# Designing a Binder for the Helical Face of an NTF2-Related Export Protein

The target is an NTF2-related export protein from Malacalcyonacea, a group of soft corals. The site is a chemical patchwork. Its helices offer acids (Glu13, Glu20, Glu21, Asp28), bases (Lys32, Lys39) and greasy side chains (Leu25, Val36, Leu40), while a nearby strand and loop add Lys122, Val123 and Trp124. A binder has to match charge with charge without burying polar groups badly.

Target sequence: MASKQESRKLLAEQASQSGEEFIQLYYDTFDKRRHVVSKLYSDASSLVWNGHHIKGSDKLNEFFVSLPTTVHNIYSMDCQPVSERAVPGSTTIAVFVGGTVEYEDNKPKIFSQNFVLTAEGKVWKVVSDCFRITT

The starting design is a 93-residue helical minibinder. Its helix 2 supplies most of the contacts, and helix 3 adds charged residues alongside.

Starting binder: SNSPEGRALRRFFRRLLKALMGERQTAAAEEAALHVLGNLVVYLKDDPKENFEALLDRVKRTGNEEVYAEAQEMAKDEETRKAFVKELGEFVS

Folding the sequences together gives this model.
Amino acid sequence: MASKQESRKLLAEQASQSGEEFIQLYYDTFDKRRHVVSKLYSDASSLVWNGHHIKGSDKLNEFFVSLPTTVHNIYSMDCQPVSERAVPGSTTIAVFVGGTVEYEDNKPKIFSQNFVLTAEGKVWKVVSDCFRITT
Amino acid sequence: SNSPEGRALRRFFRRLLKALMGERQTAAAEEAALHVLGNLVVYLKDDPKENFEALLDRVKRTGNEEVYAEAQEMAKDEETRKAFVKELGEFVS
Repeated sequence: MASKQESRKLLAEQASQSGEEFIQLYYDTFDKRRHVVSKLYSDASSLVWNGHHIKGSDKLNEFFVSLPTTVHNIYSMDCQPVSERAVPGSTTIAVFVGGTVEYEDNKPKIFSQNFVLTAEGKVWKVVSDCFRITT
Repeated sequence: SNSPEGRALRRFFRRLLKALMGERQTAAAEEAALHVLGNLVVYLKDDPKENFEALLDRVKRTGNEEVYAEAQEMAKDEETRKAFVKELGEFVS
């Protein structure tokens, strides 16, 4: 009981710390080094961008580089560990992001983005990404 | 590697790891910092020269001026960047 509770607390702390660091790296890359952001994605990953499915690393890169220059500002972030029961043999976290994105100095738009990350060694990879502009 | 240069780099990486951990010196903070380094290695292996700025930007946010200056110096030379990427990859693995 105490050992199980301590394990859940450690996992929650790891998810919070890791998620925050990943998100900072992710949006900094997206805004400043767009051409490498797809390196953060698993080969089998998928993106749902405003309801449109984009799958495969070549298509993700093509899509990301096709977008105008962005500036993201993060307003909120929540990071949760995903039970090993749901993803056996894997360290997995879910990250929920809210903020604004500005395209080429246009008026900021409100967005939400949800990631599922899995660890490959010491590398977090995106396996699922759902992005929506809400305004 | 066990060379004098490799050992010096690994000593630097331990200082870098501590800087990335910030004020929290917990197991969770260490793991998060190792993952930051792991993801940076992915970028550096792609293009060490161009993507070294991602590392420098992250180190600058730590506020550790000494570690930042050392990283900047290592970024100036192609052979040094190659050794850095190789040794960092081994360090985080």

Structures and outcomes alike are computed, not measured: each verdict rests on how good the interface looks in a predicted structure. Each step is compared with the baseline, the best design so far.

1. The first replacement is Tyr43Met, in helix 2. Tyr43 packs against the target's Leu25, Thr29, Val36 and Leu40, and hydrogen-bonds to Thr29. The predicted change in binding is an increase, so Met43 joins the baseline. Oddly, Met43 keeps only the Val36 contact, while the binder's His35 gains Val123 and its Asn39 gains the target's Leu40. The contacts don't fully explain the gain; perhaps a flexible, greasy side chain simply suits this patch better than one carrying a hydroxyl.

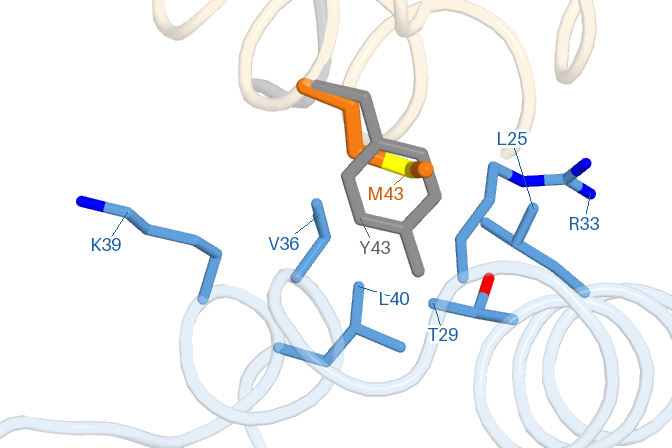
Close-up of Tyr43Met, with the old side chain gray, the new one orange and the target's Leu25, Thr29, Arg33, Val36, Lys39 and Leu40 blue. Throughout, dashed lines are the polar contacts of just the one model drawn; a bond that most other predictions lack is treated as absent in the text.

2. Next comes Ala29Tyr/Arg61Leu. Ala29, in helix 2, lies lightly against the target's Gln17; Arg61, in helix 3, makes slight contact with Gln24 and Asp28. According to the prediction, the pair makes the binder much worse at holding the target, and the baseline stands. The model no longer places the complex reliably, so there are no new contacts to read. Losing a positive charge near Asp28 may contribute, as may the bulk of Tyr29.

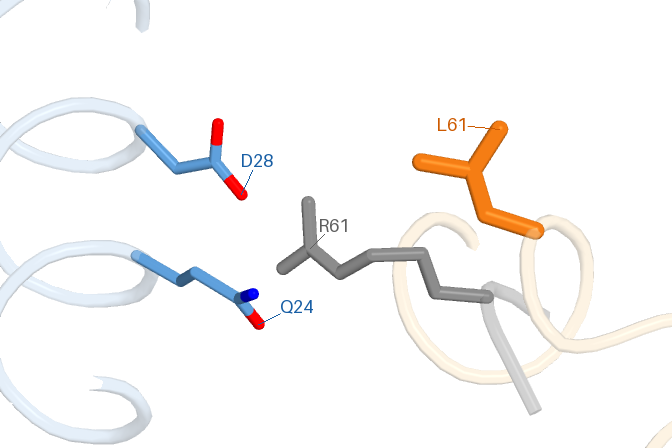
Close-up of Arg61Leu, laid onto the earlier design's pose, with the target's Gln24 and Asp28.

3. Leu40Arg/Val42Trp changes two greasy positions in helix 2. Leu40 sits lightly against the target's Leu25, and Val42 packs on Val123. In summary, a large predicted setback; neither replacement is kept. The modelled complex has no dependable arrangement. A likely problem is size, since both newcomers are much larger than the residues they replace, and Arg40 also brings charge towards a greasy neighbor.

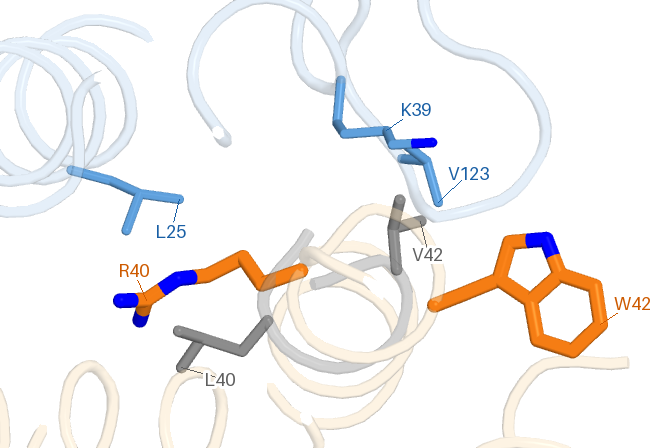
Close-up of Leu40Arg and Val42Trp, laid onto the earlier design's pose, with the target's Leu25, Lys39 and Val123.

4. His35Leu/Arg61Leu works on both helices. The binder's His35 packs on Lys122, Val123 and Trp124, while Arg61 again lies near Gln24 and Asp28. The predicted change in binding is a large decrease, leaving the baseline as it was. Leu35 touches the same three residues, but Leu61 has no steady partner, the salt bridge from Glu31 to Lys122 disappears, and Asp57 now sits near the like-charged Asp28. The lost positive charge at 61 is a plausible cause, though the pair doesn't isolate it.

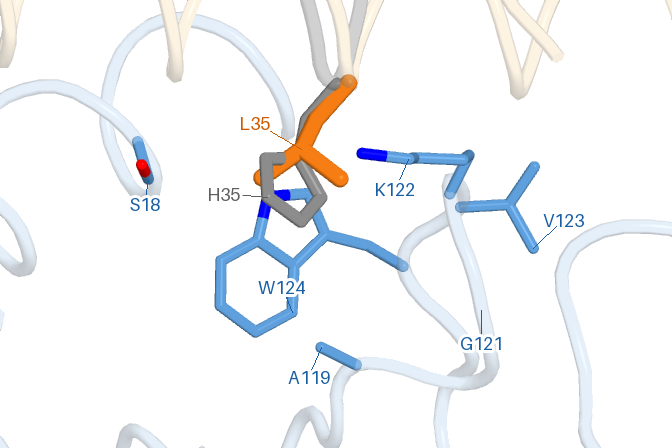
Close-up of His35Leu, with the target's Ser18, Ala119, Gly121, Lys122, Val123 and Trp124.

5. Arg24Thr/Met43Tyr changes a loop residue and brings back the starting design's Tyr43. Arg24 hydrogen-bonds to the target's Gln17, and Met43 packs on Val36. According to the prediction, the binder becomes far worse at holding the target, so both positions revert. Tyr43 recovers its four packing partners and its hydrogen bond to Thr29, and the binder's His35 regains hydrogen bonds to Trp124 and the Lys122 backbone. Thr24, however, touches nothing steadily; losing a positive charge near the target's acids may outweigh those gains.

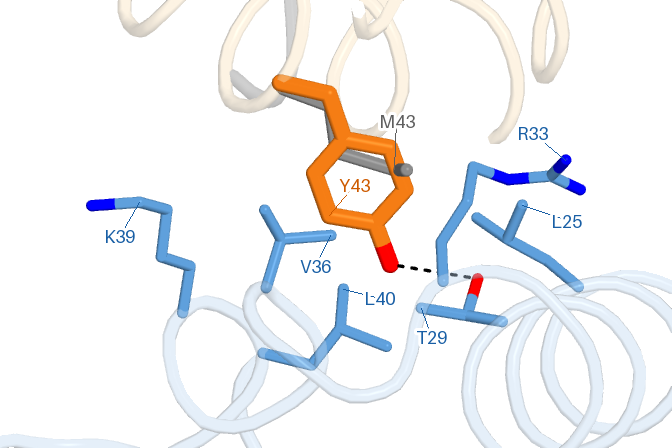
Close-up of Met43Tyr, with the target's Leu25, Thr29, Arg33, Val36, Lys39 and Leu40.

6. Glu31Val/Asp57Gln removes two acids. Glu31, in helix 2, forms a salt bridge with Lys122, and Asp57, in helix 3, forms them with Lys32 and Arg33. In summary, a severe setback by prediction, and the acids stay. No trustworthy pose remains to inspect. Neither Val nor Gln carries a charge, so neither can replace those salt bridges, which probably matters here.

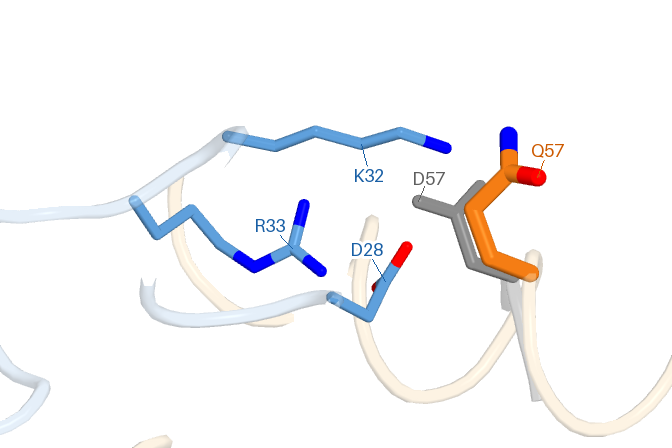
Close-up of Asp57Gln, with the target's Asp28, Lys32 and Arg33.

7. Ala28Pro/Asn39Gln/Met43Gln/Asp57Leu spreads four replacements over helices 2 and 3. Ala28 packs on Gln14. Asn39 packs on the target's Leu25, Leu40 and Val123, and its side chain hydrogen-bonds to the Trp124 backbone. Met43 meets Val36, and Asp57 pairs with Lys32 and Arg33. The predicted change in binding is a steep decrease, and the baseline is unchanged. The pose is unreliable, and the four effects can't be separated, although Pro within a helix is a well-known disruptor.

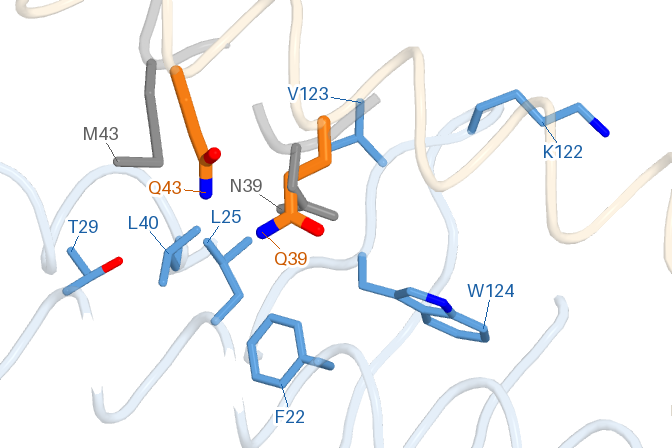
Close-up of Asn39Gln and Met43Gln, laid onto the earlier design's pose, with the target's Phe22, Leu25, Thr29, Leu40, Lys122, Val123 and Trp124.

8. Arg24Lys/Ala32Val/Glu50Met/Val92Leu is another set of four. Arg24 hydrogen-bonds to Gln17, Ala32 packs on Gln17, Glu50 hydrogen-bonds to the target's His35, and Val92 lightly meets Lys122. According to the prediction, the binder is about as good at holding the target as before, so the set isn't adopted. Lys24 loses its steady contact, Val32 adds Gln14, Met50 packs on Arg33 and the target's His35, and Leu92 behaves like Val92. Small gains and losses seem to cancel.

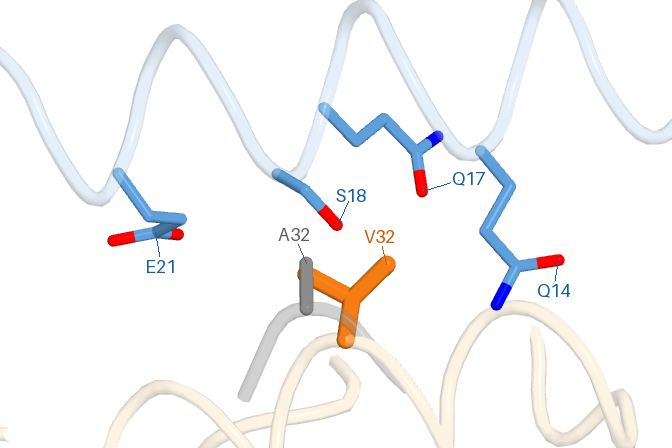
Close-up of Ala32Val, with the target's Gln14, Gln17, Ser18 and Glu21.

9. His35Trp/Met43Arg alters two helix 2 contacts. The binder's His35 packs on Lys122, Val123 and Trp124; Met43 packs on Val36. In summary, a major setback, as modelled, and His35 and Met43 remain. The complex can't be placed with confidence. Trp35 is much bulkier than His, and Arg43 puts a charge where a greasy side chain met Val36; either could be responsible.

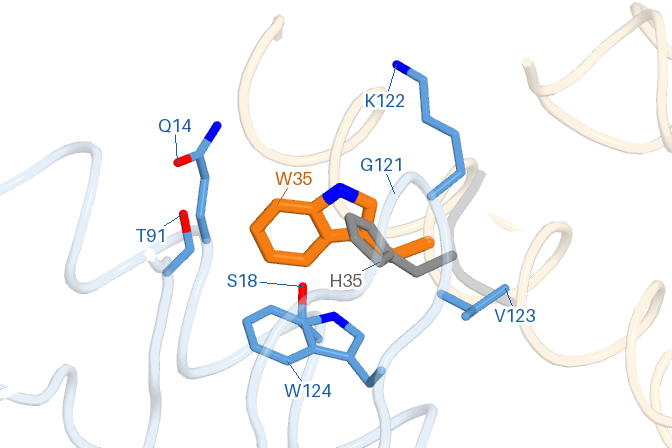
Close-up of His35Trp, with the target's Gln14, Ser18, Thr91, Gly121, Lys122, Val123 and Trp124.

10. Val92Lys stands alone, in helix 5, where Val92 only grazes the target's Lys122. The predicted change in binding is a large decrease, and Val92 is retained. Lys92 does pack on Lys122, while the binder's Leu34 loses its own contact there. More contact isn't better contact: two positive charges side by side should repel, and with a single replacement the effect belongs to this position.

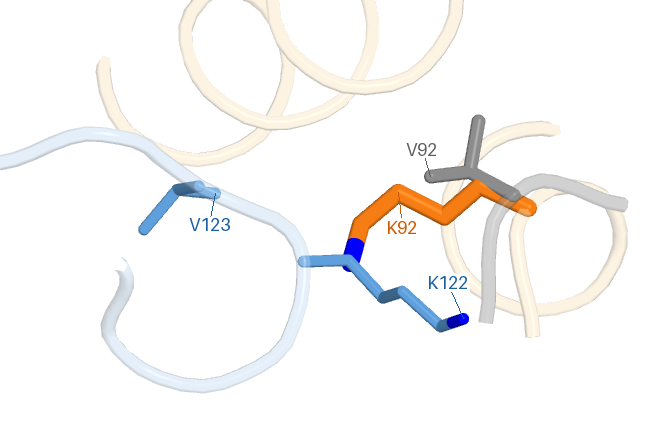
Close-up of Val92Lys, with the target's Lys122 and Val123.

11. Ala29Leu/His35Phe/Asn39Val/Arg58Asn replaces four residues. Ala29 lies near Gln17, the binder's His35 packs on Lys122, Val123 and Trp124, Asn39 holds the Trp124 backbone and packs nearby, and Arg58, in helix 3, forms a salt bridge with Glu21. According to the prediction, this makes the binder far worse at holding the target; none of the four carries over. No pose can be trusted. Val39 can't make Asn's side-chain hydrogen bond, and Asn58 has no charge for Glu21, so both are suspects.

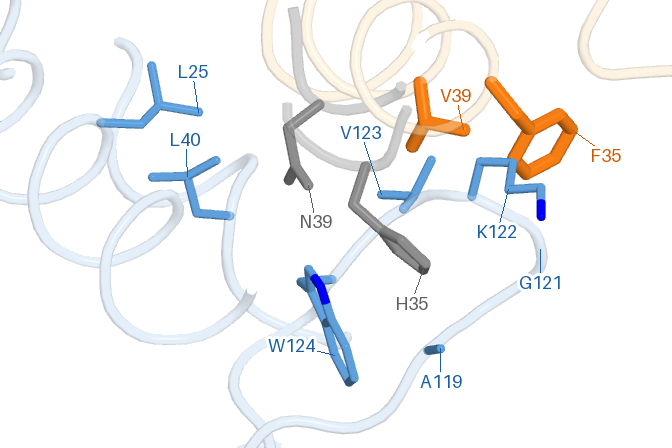
Close-up of His35Phe and Asn39Val, laid onto the earlier design's pose, with the target's Leu25, Leu40, Ala119, Gly121, Lys122, Val123 and Trp124.

12. Ala29Leu/Asn39Leu is a smaller set in the same region. Ala29 sits by Gln17, and Asn39 combines packing on Leu25, the target's Leu40 and Val123 with its hydrogen bond to the Trp124 backbone. In summary, a large setback in the prediction, and the baseline holds. Again the model offers no firm placement. Leu39 is greasy enough for its neighbors but can't replace the hydrogen bond, a likely cost that Leu29 prevents us from isolating.

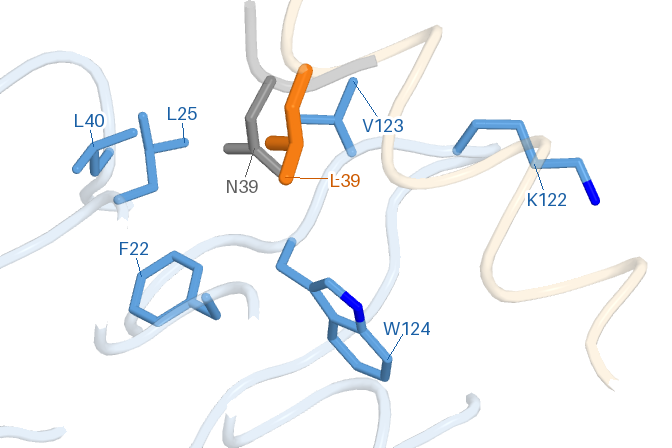
Close-up of Asn39Leu, laid onto the earlier design's pose, with the target's Phe22, Leu25, Leu40, Lys122, Val123 and Trp124.

13. Gly38Glu/Glu50Lys/Glu53Val/Asp57Thr shifts charge around. Gly38 lies close to Lys122 and Val123, Glu50 hydrogen-bonds to the target's His35, Glu53 sits near Arg33, and Asp57 pairs with Lys32 and Arg33. The predicted change in binding is a sharp decrease, so all four are dropped. No reliable contacts remain to compare. Helix 3 loses three acids facing a basic stretch of the target, which probably hurts.

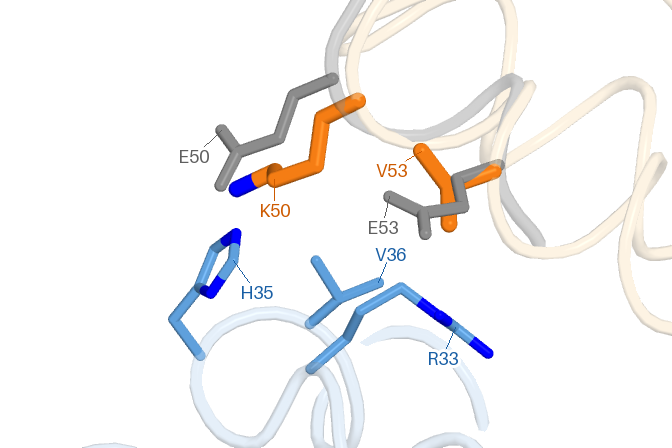
Close-up of Glu50Lys and Glu53Val, laid onto the earlier design's pose, with the target's Arg33, His35 and Val36.

14. Ala28Ser/Asn51Gly makes two small changes. Ala28 packs on Gln14, and Asn51, at helix 3, brushes Arg33, His35 and Val36 of the target. According to the prediction, the binder gets better at holding the target, and both replacements enter the baseline. Ser28 packs on Glu13 and Gln14. Gly51 makes no steady contact, but Asp47 now hydrogen-bonds to the target's His35, and Glu50 packs on that His and Arg33. Removing a side chain at 51 may give these acids room, though the pair leaves credit unassigned.

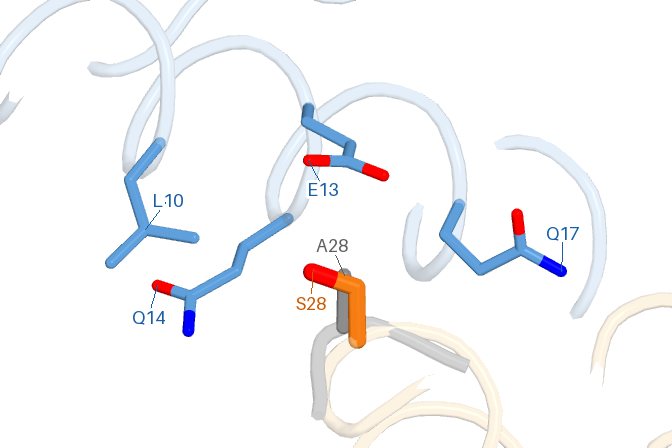
Close-up of Ala28Ser, with the target's Leu10, Glu13, Gln14 and Gln17.

15. Ser28Ala/Ala33Leu/Arg61Lys/Ala71Leu reverses one recent change and adds three. Ser28 packs on Glu13 and Gln14, Arg61 forms a salt bridge with Asp28, and neither Ala33 nor Ala71 has a steady target contact. In summary, a predicted improvement, and the whole set is carried forward. Ala28 packs on Glu13 and Gln17, Leu33 reaches Glu21, and Lys61 keeps the salt bridge. Leu71 still touches nothing on the target. Added contact from Leu33 may help, but the set doesn't say which member matters.

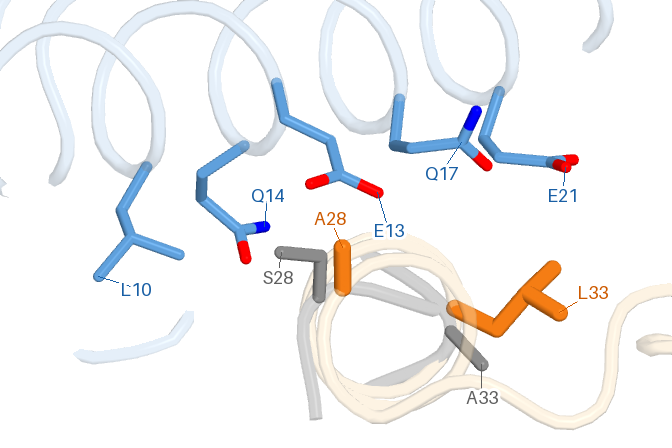
Close-up of Ser28Ala and Ala33Leu, with the target's Leu10, Glu13, Gln14, Gln17 and Glu21.

16. Glu31Phe/Leu40Lys exchanges a charged and a greasy residue for their opposites. Glu31 forms a salt bridge with Lys122, and the binder's Leu40 packs on Leu25. The predicted change in binding is a large decrease, and the baseline remains. The pose is no longer dependable. Phe31 can't pair with Lys122, and Lys40 brings charge to a greasy contact; both mismatches are plausible causes.

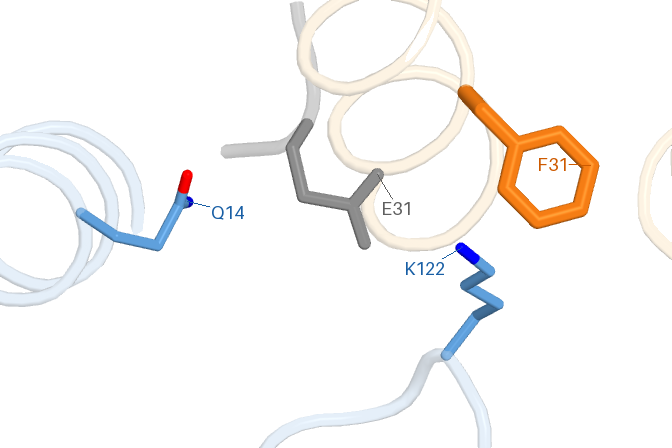
Close-up of Glu31Phe, laid onto the earlier design's pose, with the target's Gln14 and Lys122.

The best design is therefore the one from step 15. It differs from the start by Tyr43Met, Asn51Gly, Ala33Leu, Arg61Lys and Ala71Leu, and is predicted to bind far better.

Final binder: SNSPEGRALRRFFRRLLKALMGERQTAAAEEALLHVLGNLVVMLKDDPKEGFEALLDRVKKTGNEEVYAELQEMAKDEETRKAFVKELGEFVS

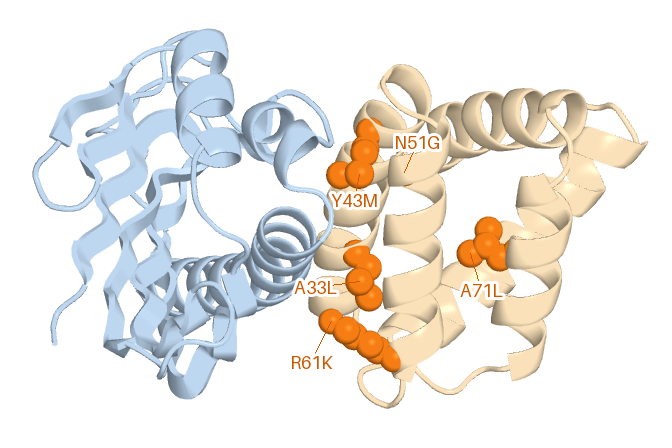
The whole final complex, target pale blue and binder pale orange, with the side chains that differ from the start as orange spheres.

## What this target wants from a binder

The predictions favor a helix 2 that is greasy in the right places and polar in a few exact ones. Met43 beats Tyr at Val36, the clearest lesson there because step 1 tests it alone. Leu40 and Val42 suit Leu25 and Val123, while the larger or charged replacements tried there appear only in failing sets. Asn39 seems worth keeping for its mix of packing and hydrogen bonding, and His35 for its place beside Lys122 and Trp124, though every alternative to either came with other changes.

Charge should be complementary. Glu31 faces Lys122, Asp57 faces Lys32 and Arg33, and Arg58 faces Glu21; sets that remove these charges do badly. Position 61 appears to want a positive charge for Asp28, with Lys serving as well as Arg in an improved set. Position 24 probably favors a positive charge too. The firmest warning is at 92: avoid placing Lys against Lys122.

Finally, small residues have their uses. Ala and Ser both appear at position 28 in improved designs, Gly51 arrives with new contacts around it, and bulk at position 29 appears only in failing sets. These remain leads from modelling, and only experiments can show whether the binder truly holds its target.